A nanobody against Immunity protein 26

The target was Immunity protein 26 from Bacteroidota, possibly a single domain of the full protein.

Target sequence: MKLRIGDIFTIPVSEEKTGFGQIVKIPNKNNFIIIVYENIYSGRDWPSLEEVVKDKILFLGYTMDALLYHKFWKIIGNVFPDLSKIKFPYYKLGTFPNAMIVNYKGEKVKTISKLEFDKLQYETVVAPVRYENALKAYYKLSEWREDYDNLLYSKTLESIQVVEGK

Starting nanobody sequence: QVQLVESGGGLVQAGDSLRLSCAASGRTSDLYRMGWFRQAPGKERERVASIWWLTGDTDYADSVKGRFTISRDNAKRTLYLQMNTLKPEDTAVYYCAAASGRSGTYWGQGTQVTVSS

The predicted pose of the binder on its target:
């Protein structure tokens, strides 16, 4: 399957409601970074793709292509993402005191303090079904689970505050 | 701009079949979904069936599964709805709809289908 940065895809939420996601980075051939947008749309309300990408970012993180490959998530078009408006997470790598801070590509940013180490997360490549289930849980179609917390875009923003002091 | 023109509606008896057509013209290259909606008097408009344009996958409302078939002819830019085993509750104005990546949803003017018992 050939995936492109900017590909917009459907995320089924219920028989009558559809969410949307977008591929925003492809750092390597095996996994990629997606956004899941917050809004879901009824069967009567088919948005333009520019409307979709202006919505609030709900989730951001790494995934693999399983649901796209099997077409449970349908690619429906491409809009180049506005990377100036999208923040990407910092992660920790290794074990303290020999750990480091890396950017989303795995490139070393700096050595890590104990405070930063305790606050930052390790990178995780998350199965796409977890993003789908988290979106359903966000809209109260199932219980929210703690392993959905790390998908939230607010966790990306926290990592930036930890590393950059913003 | 996309223009949608429906045809094929009419008055039929319960159990009959009817085929609706929707001709699409204008800037159709960025359509990602087309489908049929219907609105009966006093009811909200509901999705009947749709096709996802890039994948060809179809979906149907539960009330029409097994009786209605959506299809397309890409060369003619035409969407079809084959309606078999029609029931009085299928009576409605049927609308063709298309979702554009650029503009959102376009609607046709609708075609009346009336199914008498």

The site on the target combined a loop from Gly43 to Ser48, the helical residues Leu49 to Glu51, and a strand from Lys74 to Asn78, with Thr10, Glu15 and Val79 also contributing. Numbering runs sequentially along each chain, not by an antibody scheme. All structures and binding effects here were computed, and none was measured in a laboratory.

The starting nanobody met the target's Trp46 with Arg33, Phe37, Ser50, Ala97 and Ala99, and its Ile76 with Tyr32, Trp52 and Leu54. Each mutant was made from the best design so far, the incumbent, and compared with it.

1. The p.Gly35Trp mutant showed far poorer predicted binding. The binder's Gly35, in the CDR1 loop, had only grazed the target's Trp46, and with tryptophan there the complex could not be placed reliably. Glycine has no side chain, so a large ring may have taken space needed by Trp46 or the binder residues around it.

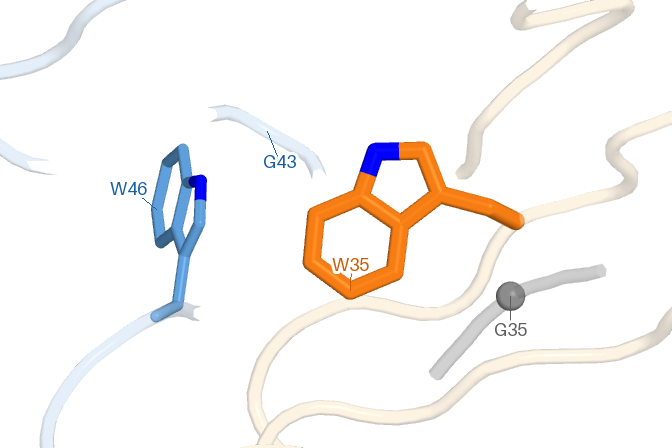
The p.Gly35Trp mutation near target Gly43 and Trp46, with old side chains gray, new ones orange and target residues blue, as in the other close-ups. In every panel, a dashed line is a polar contact in that particular model; the text goes by what most predictions agree on, which may be fewer bonds.

2. The p.Arg102Ser/p.Gly104Ser mutant was flagged for a large predicted affinity gain and became the incumbent. In the binder's CDR3, Ser102 remained as marginal as the arginine had been, while Ser104 settled against the target's Pro47, which glycine had only brushed. New backbone hydrogen bonds joined binder Ser100, Gly101 and Thr105 to target Leu49, Glu50 and Trp46, respectively, although binder Phe37 left target Gly43. The loop had apparently found a closer fit, but neither mutation could be credited alone.

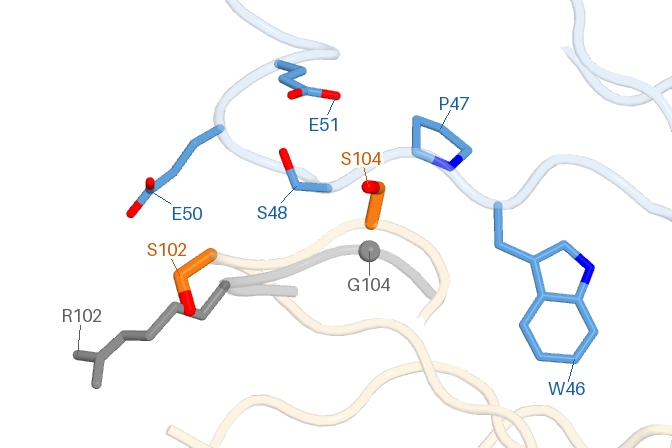
The p.Arg102Ser/p.Gly104Ser mutations with target Trp46, Pro47, Ser48, Glu50 and Glu51.

3. The modelled interface after p.Trp52Tyr was plausibly less stable. In the binder's CDR2, tryptophan had spanned the target's Thr10 and Ile76, whereas the smaller tyrosine reached only Ile76. Binder Arg47 and Leu54 picked up packing, but Tyr32 and Ser104 left target Pro47, and Thr105 lost its new backbone bond. The broader ring probably helped seat the whole nanobody.

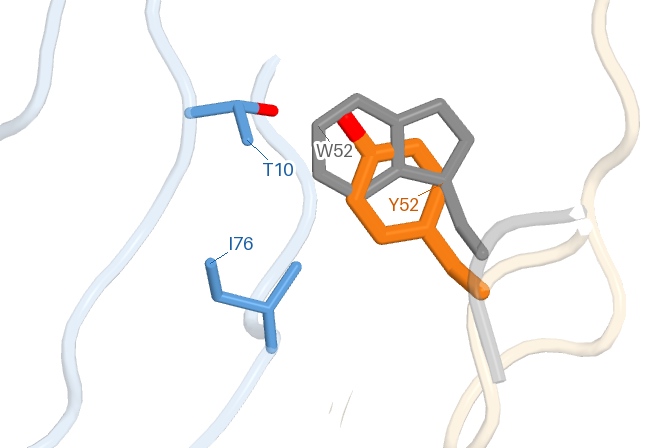
The p.Trp52Tyr mutation with target Thr10 and Ile76.

4. The p.Leu54Tyr mutant showed poorer predicted binding. Both side chains at this CDR2 position rested on the target's Ile76, but the bond from binder Ser100 to target Leu49 disappeared, as did the packing of binder Tyr32 and Ser104 on target Pro47. A differently shaped side chain may have nudged the nanobody enough to loosen distant contacts.

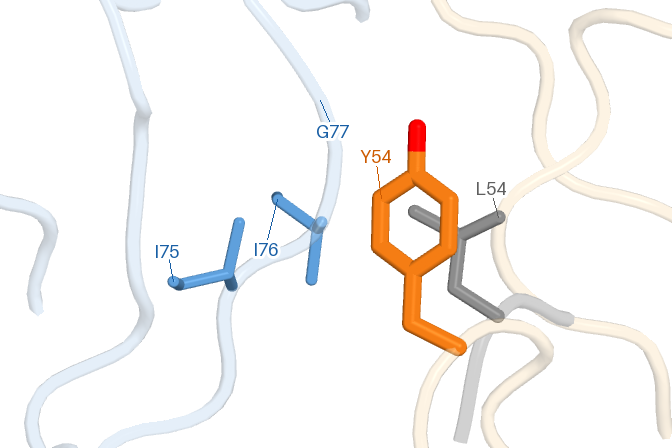
The p.Leu54Tyr mutation with target Ile75, Ile76 and Gly77.

5. The p.Ser100Ile mutant was flagged for a large predicted affinity loss. The binder's Ser100 had bonded to the target's Leu49 through its backbone, and the mutant yielded no trustworthy complex. Isoleucine has the same backbone groups, so its bulk or the missing hydroxyl may have altered the shape of CDR3.

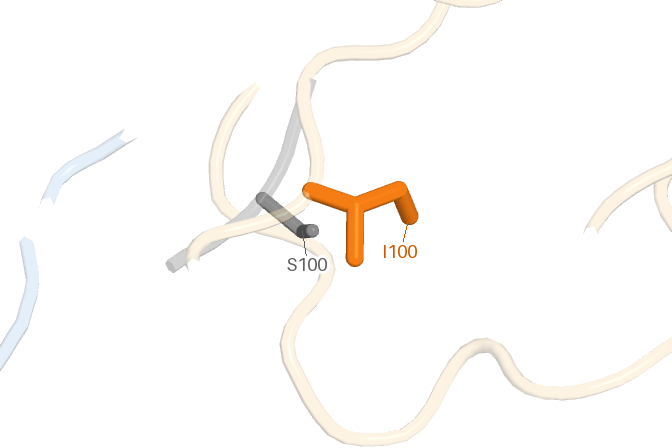
The p.Ser100Ile mutation, with no target residue close enough to be drawn.

6. The modelled interface after p.Gly35Glu was plausibly far less stable. The binder's glycine had lain just within reach of the target's Trp46, while glutamate left the docking uncertain. As with tryptophan, crowding was a likely cause, perhaps compounded by burying a charge.

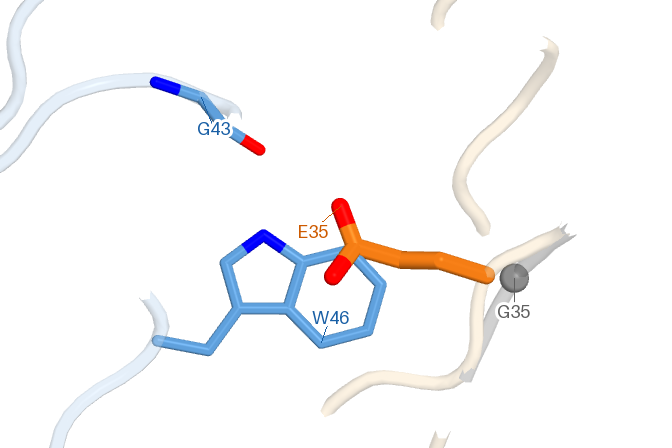
The p.Gly35Glu mutant laid onto the incumbent's pose, with target Gly43 and Trp46.

7. The p.Ser100Leu mutant showed far poorer predicted binding. Leucine merely skimmed the target's Pro47, Ser48 and Leu49, and the backbone bond to Leu49 was gone. Binder Ser104 also left target Pro47, and binder Thr105 lost its bond between backbones with target Trp46. Together with the isoleucine result, this suggested that a small polar residue helped hold CDR3 in shape.

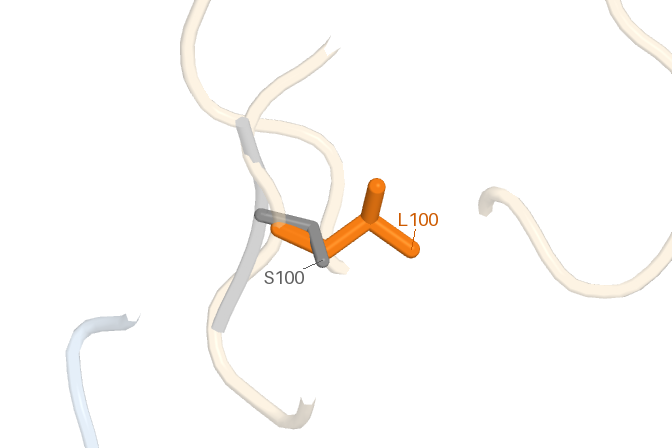
The p.Ser100Leu mutation, with no target residue near enough to appear.

8. The p.Gly101Val mutant was flagged for a predicted affinity gain and became the incumbent. Valine kept the backbone hydrogen bonds that the binder's glycine had made with the target's Leu49 and Glu50, and added packing against both. A compact hydrophobic side chain seemed to fill available space, and it may also have stiffened the loop.

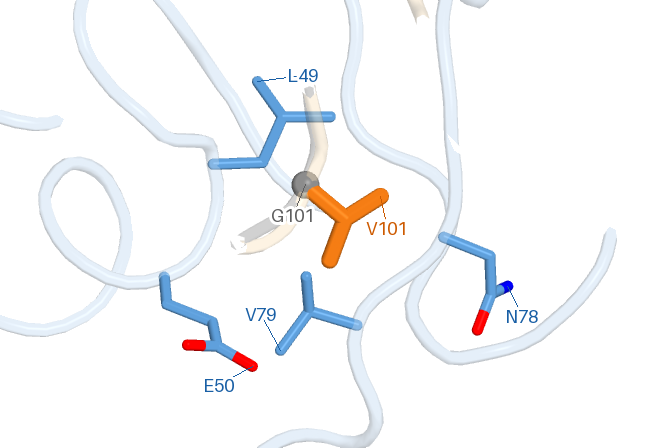
The p.Gly101Val mutation with target Leu49, Glu50, Asn78 and Val79.

9. The modelled interface after p.Leu54Tyr/p.Thr105Val was plausibly less stable. In the new incumbent, binder Leu54 lay on the target's Ile75 and Ile76, but tyrosine kept only Ile76. In CDR3, valine preserved the packing of Thr105 on target Trp46 but not its hydrogen bonds. Tyrosine had already been unfavorable alone, so the cost of removing the threonine hydroxyl remained unclear.

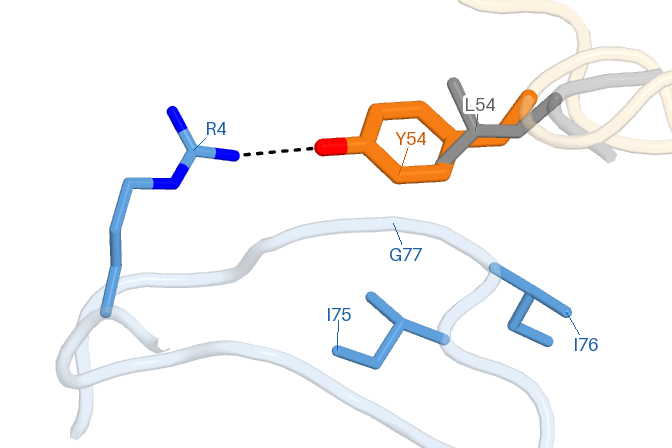
The p.Leu54Tyr mutation with target Arg4, Ile75, Ile76 and Gly77.

10. The p.Gly35Glu mutant, now made on the Val101 incumbent, showed far poorer predicted binding. Replacing the binder's glycine beside the target's Trp46 again gave no dependable arrangement of the two proteins. The extra packing in CDR3 evidently did not compensate.

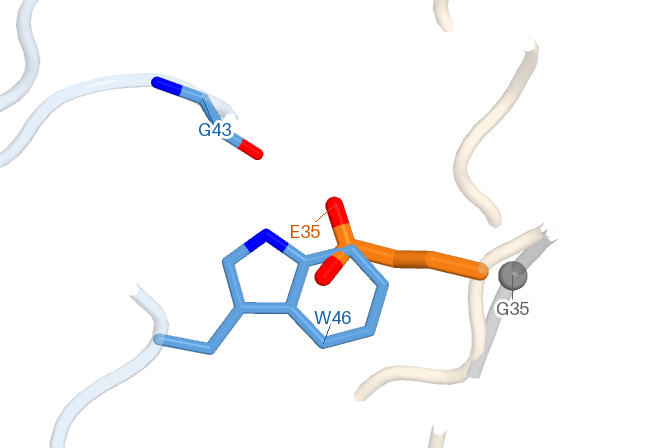
The p.Gly35Glu mutant laid onto the incumbent's pose, beside target Gly43 and Trp46.

11. The p.Trp52Ile/p.Thr105Asp mutant was flagged for a large predicted affinity loss. Binder Ile52, like the earlier tyrosine, kept the target's Ile76 but missed Thr10. Binder Asp105 made no lasting contact where threonine had both packed on and bonded to target Trp46. Binder Tyr32 also left target Pro47, and binder Leu54 left target Ile76. Both halves of the interface had thinned, and either mutation could have been responsible.

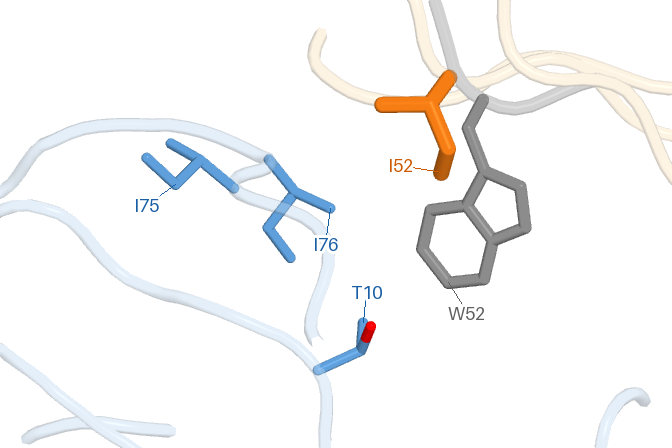
The p.Trp52Ile mutation with target Thr10, Ile75 and Ile76.

12. The modelled interface after p.Tyr32Leu/p.Gly35Leu was plausibly far less stable, with no convincing pose. In CDR1, the binder's Tyr32 had hydrogen-bonded to the backbone of the target's Pro47 and packed on Pro47, Leu49 and Ile76. Leucine offered neither the ring nor the hydroxyl. However, filling position 35 beside target Trp46 might have been enough by itself.

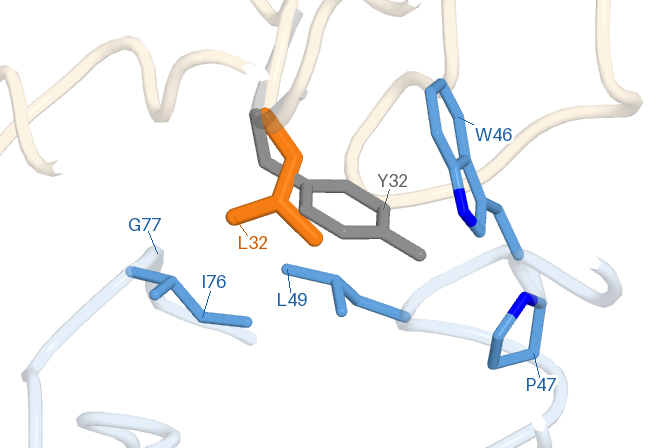
The p.Tyr32Leu mutation in the mutant laid onto the incumbent's pose, with target Trp46, Pro47, Leu49, Ile76 and Gly77.

13. The p.Arg33Tyr/p.Thr105Ile mutant showed essentially unchanged predicted binding and was not carried forward. Binder Tyr33, in CDR1, packed on the target's Trp46 as arginine had. Binder Ile105 lacked threonine's side-chain hydrogen bond but kept the backbone one and spread across target Arg44, Asp45 and Trp46. Binder Phe37, Ser50 and Ala97 left Trp46, while Trp52 reached it and Phe37 and Arg45 gained contacts with target Gly43 and Arg44, respectively. Gains and losses apparently balanced.

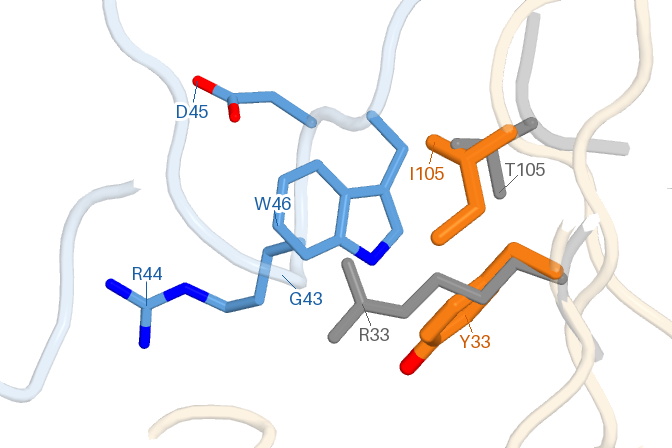
The p.Arg33Tyr/p.Thr105Ile mutations with target Gly43, Arg44, Asp45 and Trp46.

14. The p.Gly35Tyr mutant was flagged for a large predicted affinity loss. The binder's light touch on the target's Trp46 gave way to a complex that could not be modelled with confidence. Aromatic, acidic and aliphatic replacements had now behaved alike, pointing to lack of room more than to any particular chemistry.

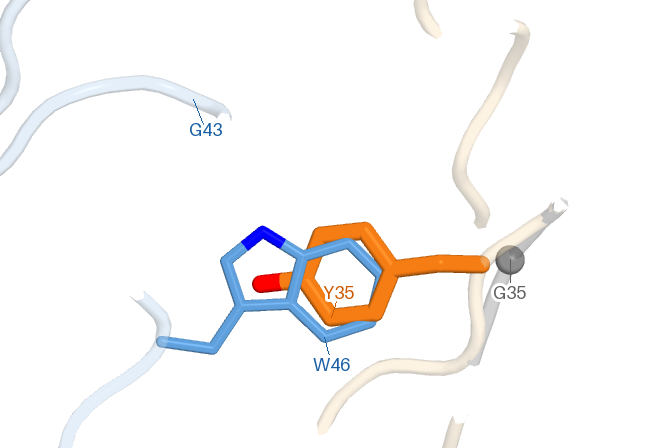
The p.Gly35Tyr mutant laid onto the incumbent's pose, with target Gly43 and Trp46.

15. The modelled interface after p.Leu54Phe/p.Ser104Phe was plausibly far less stable. Binder Leu54 had fitted against the target's Ile75 and Ile76, and binder Ser104 against its Pro47. With rings at both positions, no reliable docking emerged. Either might have crowded its surroundings, but their effects could not be separated.

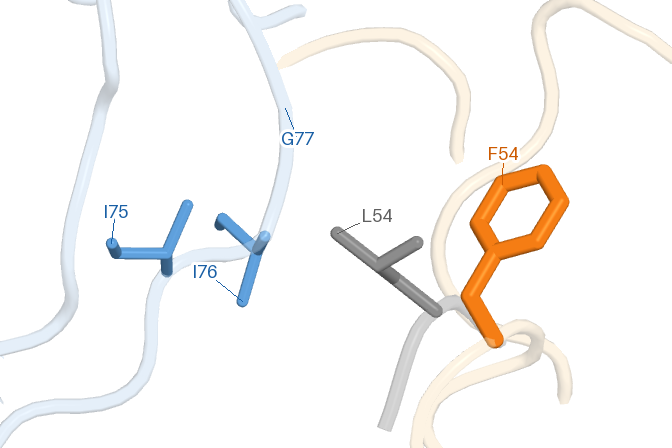
The p.Leu54Phe mutation in the mutant laid onto the incumbent's pose, with target Ile75, Ile76 and Gly77.

16. The p.Leu54Val/p.Asp57Ser mutant showed poorer predicted binding. The binder's shorter Val54 kept the target's Ile76 but lost Ile75. Also in CDR2, Ser57 still lay against target Lys74, though without aspartate's complementary negative charge. Reduced packing, weaker electrostatic attraction or both could have explained the decline.

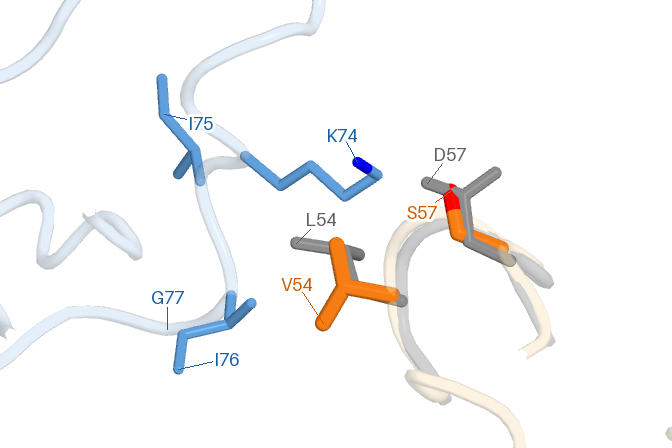
The p.Leu54Val/p.Asp57Ser mutations with target Lys74, Ile75, Ile76 and Gly77.

17. The p.Tyr32Ser mutant was flagged for a large predicted affinity loss, and its position on the target was unresolved. This time the binder's Tyr32 had been changed alone. Serine retained a hydroxyl but was probably too short to reach the backbone of the target's Pro47, and it had no ring to bridge Leu49 and Ile76.

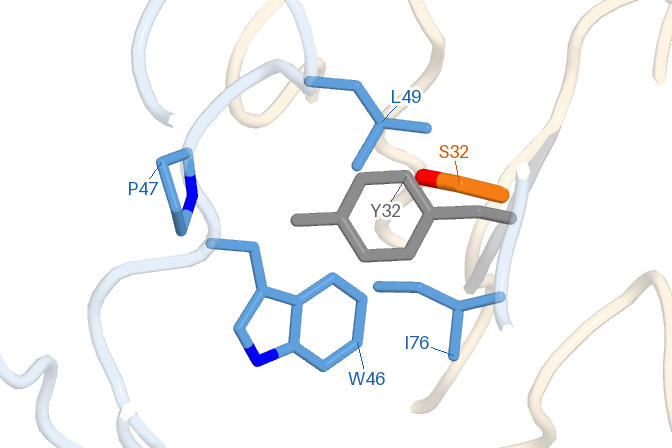
The p.Tyr32Ser mutation with target Trp46, Pro47, Leu49 and Ile76.

18. The modelled interface after p.Tyr32Phe/p.Thr105Arg was plausibly far less stable. Binder Phe32 packed on the target's Ser48, Leu49 and Ile76 but lost all of tyrosine's hold on Pro47. Binder Arg105 still lay on target Trp46, but traded its hydrogen bonds there for one to the backbone of target Arg44. Binder Phe37 left target Arg44, and binder Ser100 lost its bond to target Leu49. The tyrosine hydroxyl may have mattered, though this pair did not isolate it.

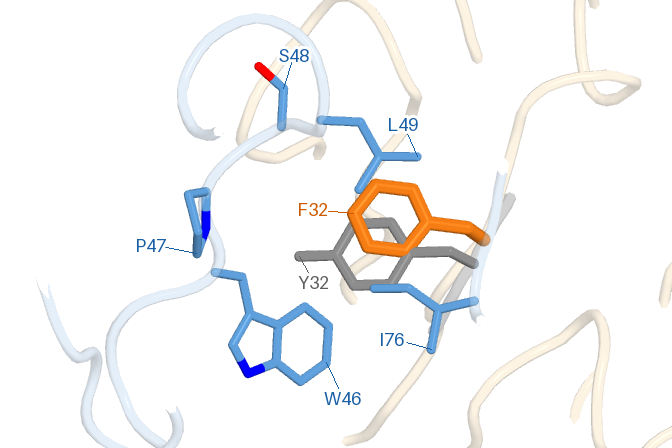
The p.Tyr32Phe mutation with target Trp46, Pro47, Ser48, Leu49 and Ile76.

The best design overall was mutant 8, carrying p.Gly101Val/p.Arg102Ser/p.Gly104Ser. Its predicted binding was far better than that of the starting nanobody, although its modelled interface was only moderately confident.

Final sequence: QVQLVESGGGLVQAGDSLRLSCAASGRTSDLYRMGWFRQAPGKERERVASIWWLTGDTDYADSVKGRFTISRDNAKRTLYLQMNTLKPEDTAVYYCAAASVSSSTYWGQGTQVTVSS

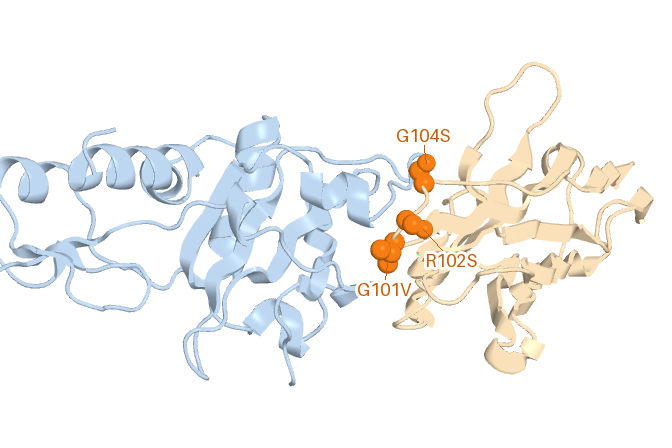
The whole final complex, with the target pale blue, the binder pale orange and side chains that differ from the start as orange spheres.

The predictions favored a binder that cradled the target's Trp46 and ran CDR3 along the backbone from there to Glu50. In that loop they favored small polar Ser100, compact hydrophobic Val101 against target Leu49 and Glu50, and serines at 102 and 104 as a pair. Binder Thr105 provided both packing and hydrogen bonds at Trp46, although isoleucine was tolerated alongside Tyr33.

Around the target's Ile76, the predictions favored the binder's original residues: Tyr32 for its ring and its hydrogen bond to target Pro47, broad Trp52 to reach target Thr10, and medium-sized aliphatic Leu54. Acidic binder residues sat by the target's basic ones, Glu44 by Arg44 and Asp57 by Lys74, though neither was tested alone.

The changes to avoid, according to the predictions, were replacing binder Gly35 with anything as large as those tried, putting bulky hydrophobic residues at 100, shrinking Tyr32 or Trp52, and placing tyrosine at 54. Charged residues at 105 and phenylalanine at 32, 54 or 104 were also suspect, but had appeared only in combination with another mutation.